Student: The target is a bacterial polymerase beta nucleotidyltransferase domain-containing protein: MSASSREILAELKALLAHRFGEEVQQVMLFGSQSQGTATEDFDYDILVVLQHEYDWRKEKQIINACYHLDLKYDILTDVKVISLNELHSPKGQQPYIVNALQKGMSV

The starting nanobody, numbered sequentially along its chain, is: QVQLVESGGGLVQAGGSLRLSCAASGRTFSIIVTGWFRQAPGKEREFVAVVDSDEDGTDYAHSVKGRFTISRDNAKNTVYLQMNSLKPEDTAVYYCAVKAQDPWDPPKIYWGQGTQVTVSS

Predicted structure:
């Protein structure tokens, strides 16, 4: 992960912590930027892990907060949100989630 | 589709002020975030200021903080950049950008064509 990528992800973690507090348990980077090998559809693939169950409004709020950084840094993020309980369910077995857990970097 | 029209640029003496406007128009859309960027000759485009649609956050490049203010008028679908205490290094083409949601498509970033700001010493 490059120095500028690390700085952007640190700012993302800080932004999410400021807006959502301890509800945000983990923010992970995975995909092409962390490995430099994939398609050019997104600059960053992001997984946000929440402590509790969430509804569609909370998910939208988290994704929209990430768009703040998309615009600020002229980047494209692909953001998925999952709860701790969902990680232990079939939803946690989706390829996107499995890739993040196996190949991603936590910030 | 969203169309963005910037206005308010021009020539101003150092220490002066300008107010830029970014008017968004087009088909039905939801604006999520609006920002201002600038590009001086021979330099990369750089971030200036951003405001969320929910009024939760504004952010500024450190080089303009305290001098520039971003604000929005939701009734007019317009975002403003008030630029005070202008310096020659603020000379650039200023671009407006939005991340906006069309009901049928993922959110996209739309860019304006830019407005020139020139600050003479």

Tutor: All structures and binding effects here are computed and would need experimental confirmation.

Student: Binder Asp52, in CDR2, forms a salt bridge with target Arg19 and a hydrogen bond to His68. Is Asp52Val an upgrade or a downgrade?

Tutor: A predicted downgrade from the start, our reference. No reliable pose emerges, but valine can make neither polar bond, which may explain the loss.

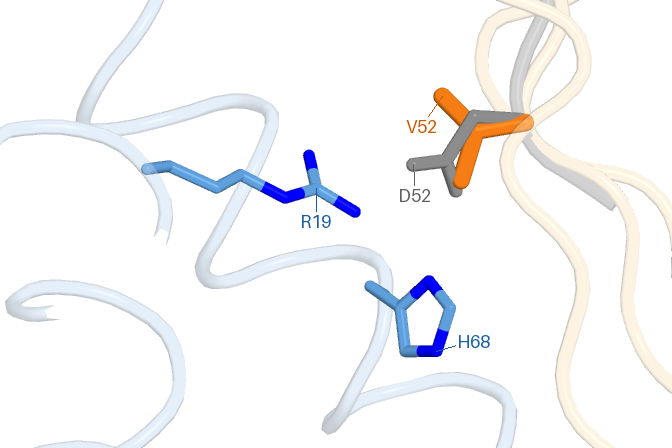
Asp52Val is overlaid on the reference pose, with the old side chain gray, the new orange, and target Arg19 and His68 blue. In every panel, a dashed line is a polar contact in that particular model; some don't hold up in repeat predictions, and the text doesn't count them.

Student: In CDR2, Val50 rests against target His68, while Asp59 pairs with target Lys72 and lies near Glu11. How do Val50Gln and Asp59Lys together change binding?

Tutor: They sharply erode predicted binding, leaving the pose uncertain. Lost hydrophobic contact or repulsion from target Lys72 could contribute, but neither substitution can be singled out.

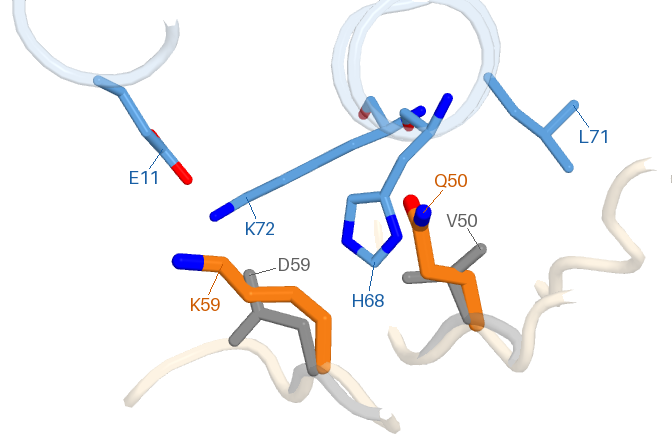
Val50Gln and Asp59Lys are overlaid on the reference pose near target Glu11, His68, Leu71 and Lys72.

Student: Pro107 in CDR3 touches target Tyr67. How would you describe the impact of Pro107Tyr?

Tutor: Negative, the prediction says, with no dependable pose. Proline's rigidity may help shape the loop.

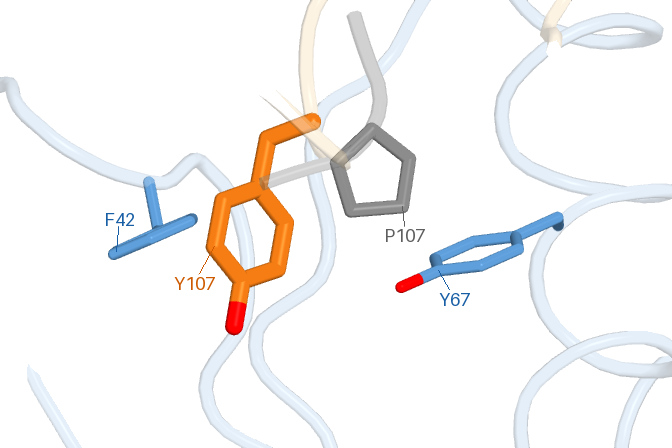
Pro107Tyr is overlaid on the reference pose beside target Phe42 and Tyr67.

Student: Back at binder Asp52, which bonds to target Arg19 and His68, is Asp52Tyr an upgrade or a downgrade?

Tutor: A computed downgrade, with unresolved contacts. Both replacements lose ground, suggesting this site suits a small carboxylate.

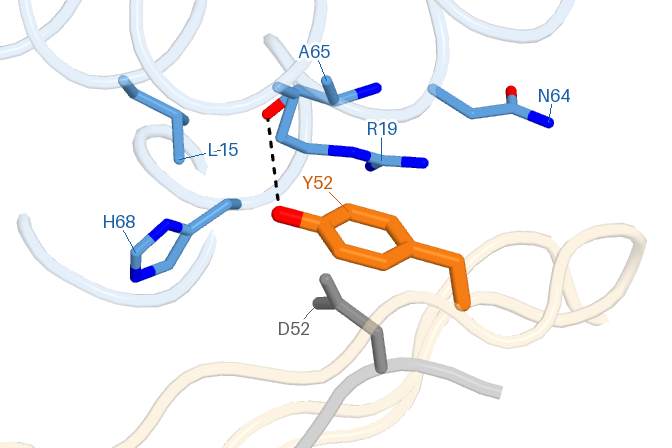
Asp52Tyr appears with target Leu15, Arg19, Asn64, Ala65 and His68.

Student: Ile32 in CDR1 lies against target Asn64 and Tyr67. How does Ile32Gln change binding?

Tutor: It erodes modelled binding. The pose is unclear, but a polar amide may suit the tyrosine ring less than a hydrocarbon does.

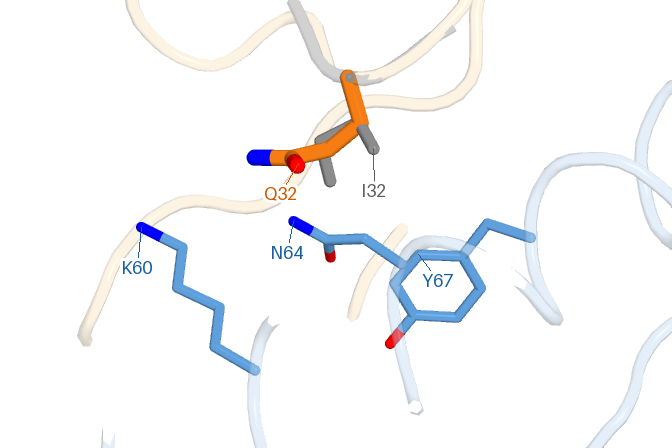
Ile32Gln is overlaid on the reference pose near target Lys60, Asn64 and Tyr67.

Student: Val33 in CDR1 nestles among target Tyr67, His68 and Leu71. What is the impact of Val33Glu?

Tutor: Strongly negative in the prediction, with no trustworthy placement. Burying a charge against this helical patch is probably costly.

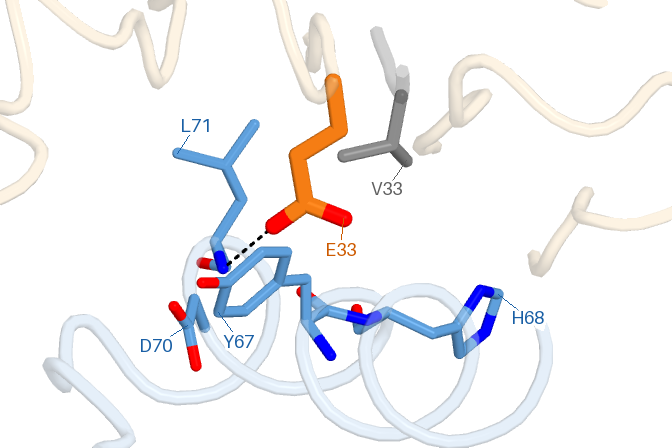
Val33Glu appears with target Tyr67, His68, Asp70 and Leu71.

Student: Gly57 in CDR2 grazes target Arg19 and His68. Is Gly57Tyr an upgrade or a downgrade?

Tutor: Neither; a predicted sideways move, so the reference stays. The ring meets target Leu15, Arg19 and His68, and binder Phe37, Asp54 and Glu55 gain contacts too. Extra contact evidently need not bring improvement.

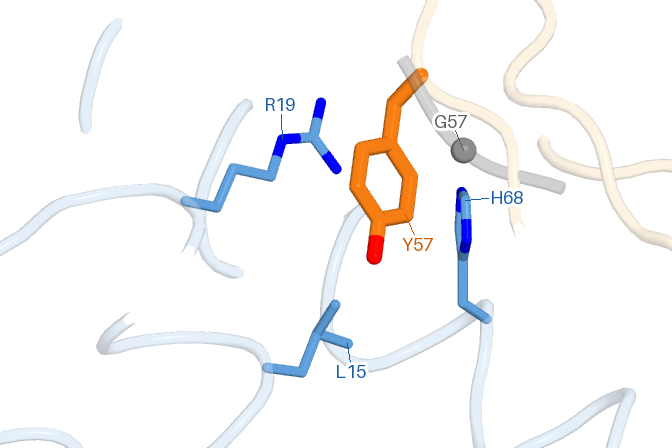
Gly57Tyr appears with target Leu15, Arg19 and His68.

Student: How does Gly57Asp, at that same lightly touching glycine, change binding?

Tutor: It is expected to erode binding, and the pose is uncertain. Since tyrosine is tolerated, charge seems a likelier problem than size, despite nearby target Arg19.

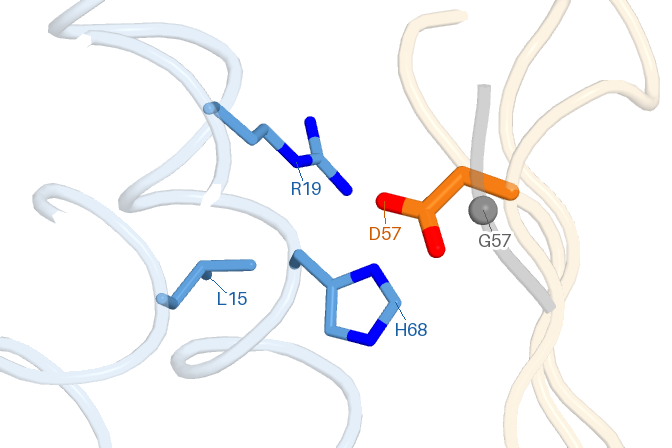
Gly57Asp is overlaid on the reference pose near target Leu15, Arg19 and His68.

Student: Returning to binder Ile32, against target Asn64 and Tyr67, what is the impact of Ile32Phe?

Tutor: Positive, by the prediction, and this design becomes the reference. Phe32 touches just Tyr67, plausibly a favorable pairing of aromatic rings. Binder Arg45 and Asp54 also gain salt bridges to target Asp74 and Lys60, respectively, and binder Glu55 hydrogen-bonds to target Gln61.

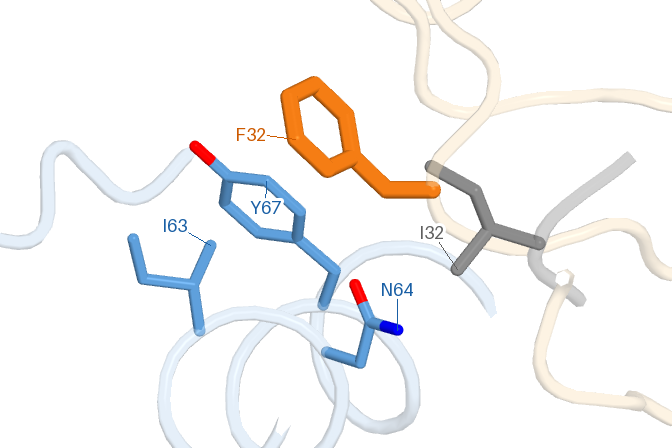
Ile32Phe appears with target Ile63, Asn64 and Tyr67.

Student: Gly35 in CDR1 brushes target Leu71. Is Gly35Ala an upgrade or a downgrade?

Tutor: A modelled downgrade. The methyl presses on Leu71, and binder Asp59 loses its salt bridge to target Lys72. Even this little bulk may shift the fit.

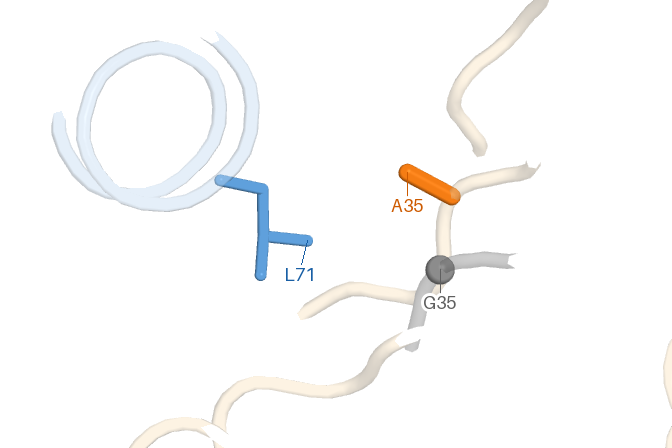
Gly35Ala appears with target Leu71.

Student: Binder Pro107 still touches target Tyr67. How does Pro107Arg change binding?

Tutor: It erodes predicted binding. Arginine hydrogen-bonds to target Asp74's backbone and touches Leu76, while binder Arg45 loses its bridge to Asp74. As with tyrosine, giving up proline's constraint may matter.

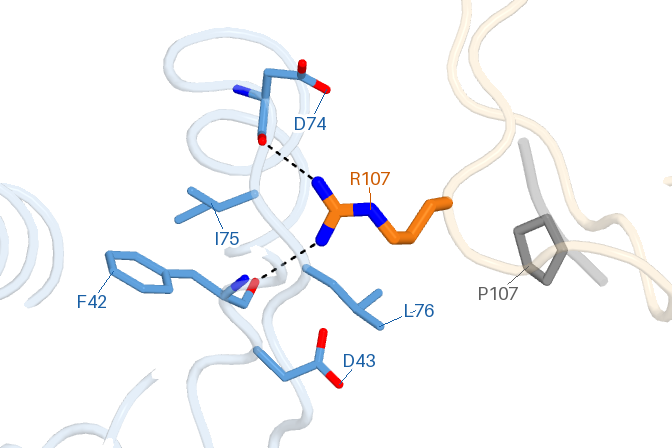
Pro107Arg appears with target Phe42, Asp43, Asp74, Ile75 and Leu76, the reference binder overlaid on the new pose.

Student: Ser53 in CDR2 skims target Lys60 and Asn64. What is the impact of Ser53Thr?

Tutor: Negative, as computed. Threonine skims the same residues, and binder Asp52 gains contact with Asn64, so the contacts don't explain the loss.

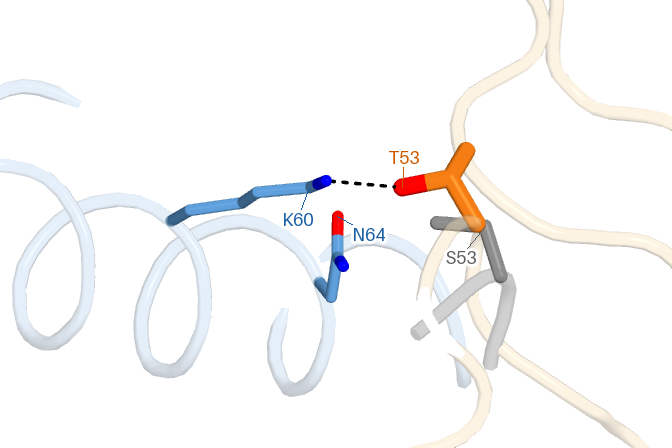
Ser53Thr appears with target Lys60 and Asn64.

Student: At binder Gly35, just reaching target Leu71, is Gly35Leu an upgrade or a downgrade?

Tutor: A large predicted downgrade, without a credible pose. Alanine hurts and leucine hurts more, suggesting there is little room here.

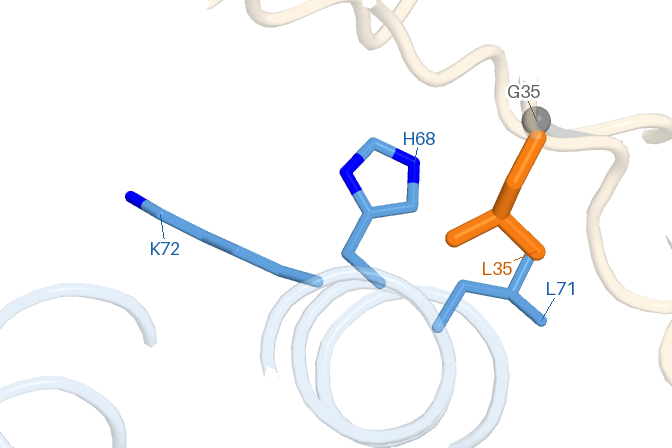
Gly35Leu is overlaid on the reference pose near target His68, Leu71 and Lys72.

Student: In CDR3, Lys99 touches target Tyr67 and Leu76 and forms a salt bridge with Asp70, while binder Gln101 has no consistent target partner. How do Lys99Leu and Gln101Arg together change binding?

Tutor: They boost predicted binding, and both join the reference. Leu99 keeps only the Tyr67 contact, and Arg101 finds no steady partner. Binder Phe37 gains contact with target Lys72, and binder Asp52 trades its bridge to target Arg19 for contact with Asn64. Binder Glu55 loses its bond to target Gln61, and binder Asp59 escapes the like charge of target Glu11. Leucine may suit the tyrosine ring, but neither substitution is tested alone.

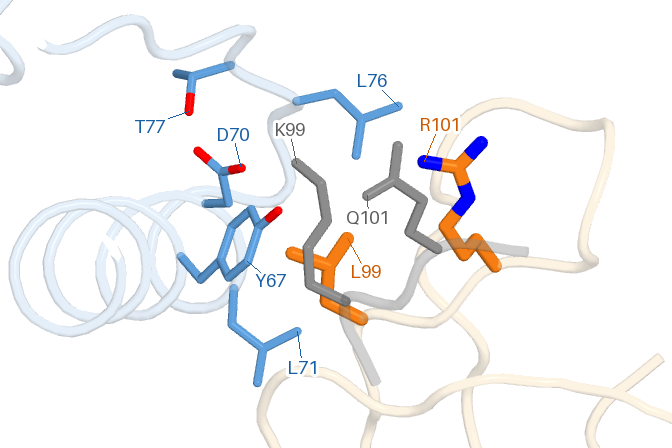
Lys99Leu and Gln101Arg appear with target Tyr67, Asp70, Leu71, Leu76 and Thr77.

Student: Glu55 in CDR2 now forms a salt bridge with target Arg57. What is the impact of Glu55Asp?

Tutor: Negative, according to the prediction. Aspartate only grazes target Gln61 and Asn64. It keeps the charge but is probably too short to reach Arg57.

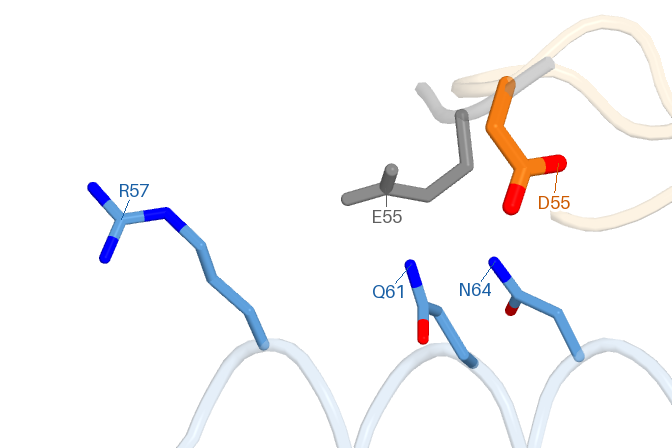
Glu55Asp appears with target Arg57, Gln61 and Asn64.

Student: Binder Asp59 now only brushes target Leu15, Arg19 and His68. Is Asp59Leu an upgrade or a downgrade?

Tutor: A predicted upgrade, giving a new reference. Leucine lightly touches those residues plus target Leu69 and Lys72, and binder Val50 gains contact with target Leu71. Removing an unpaired charge from partly hydrophobic surroundings may be what helps.

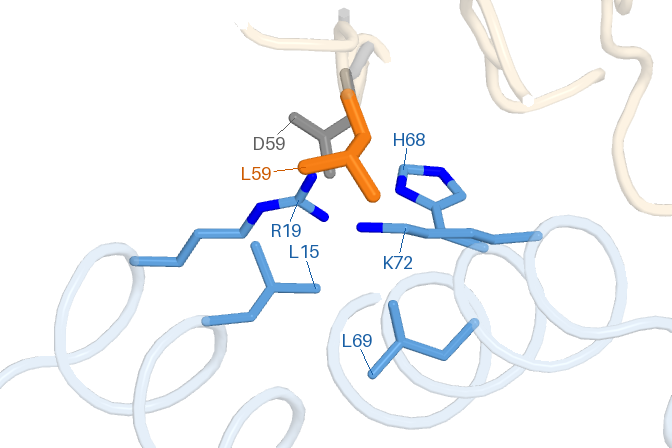
Asp59Leu appears with target Leu15, Arg19, His68, Leu69 and Lys72.

Student: Which design comes out best overall?

Tutor: The one carrying Ile32Phe, Asp59Leu, Lys99Leu and Gln101Arg. It is predicted to bind far better than the start, with moderate confidence in its interface. Its sequence is: QVQLVESGGGLVQAGGSLRLSCAASGRTFSIFVTGWFRQAPGKEREFVAVVDSDEDGTLYAHSVKGRFTISRDNAKNTVYLQMNSLKPEDTAVYYCAVLARDPWDPPKIYWGQGTQVTVSS

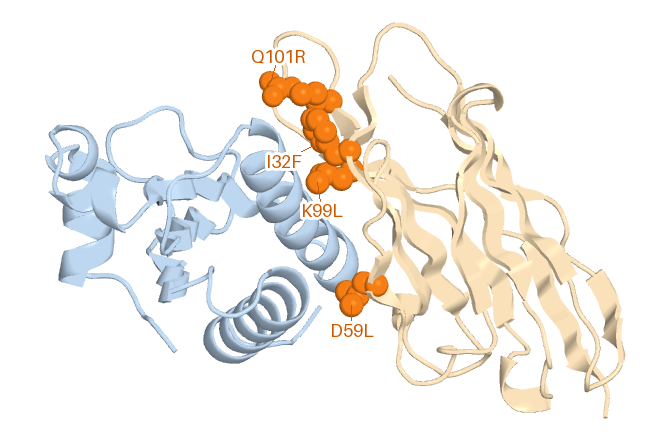
The final complex shows the target in pale blue and the binder in pale orange, with substituted side chains as orange spheres.

Student: What does this target want from a binder?

Tutor: The predictions favor hydrophobic cover for the target helix bearing Tyr67, His68, Leu71 and Lys72. The binder supplies an aromatic ring at 32, valines at 33 and 50, framework Phe37 and Phe47, and Leu99, whose benefit is seen only alongside Arg101. Nearby, leucine is preferred to an unpaired aspartate at 59.

Around that core, they favor binder Asp52 for target His68, and acids that reach the target's positive charges: Asp54 for Lys60 and the longer Glu55 for Arg57. They also favor keeping binder Pro107, which ends up against target Phe42.

On the binder, they argue against a polar amide at 32, negative charge at 33 or 57, threonine at 53, and anything bulkier than glycine at 35.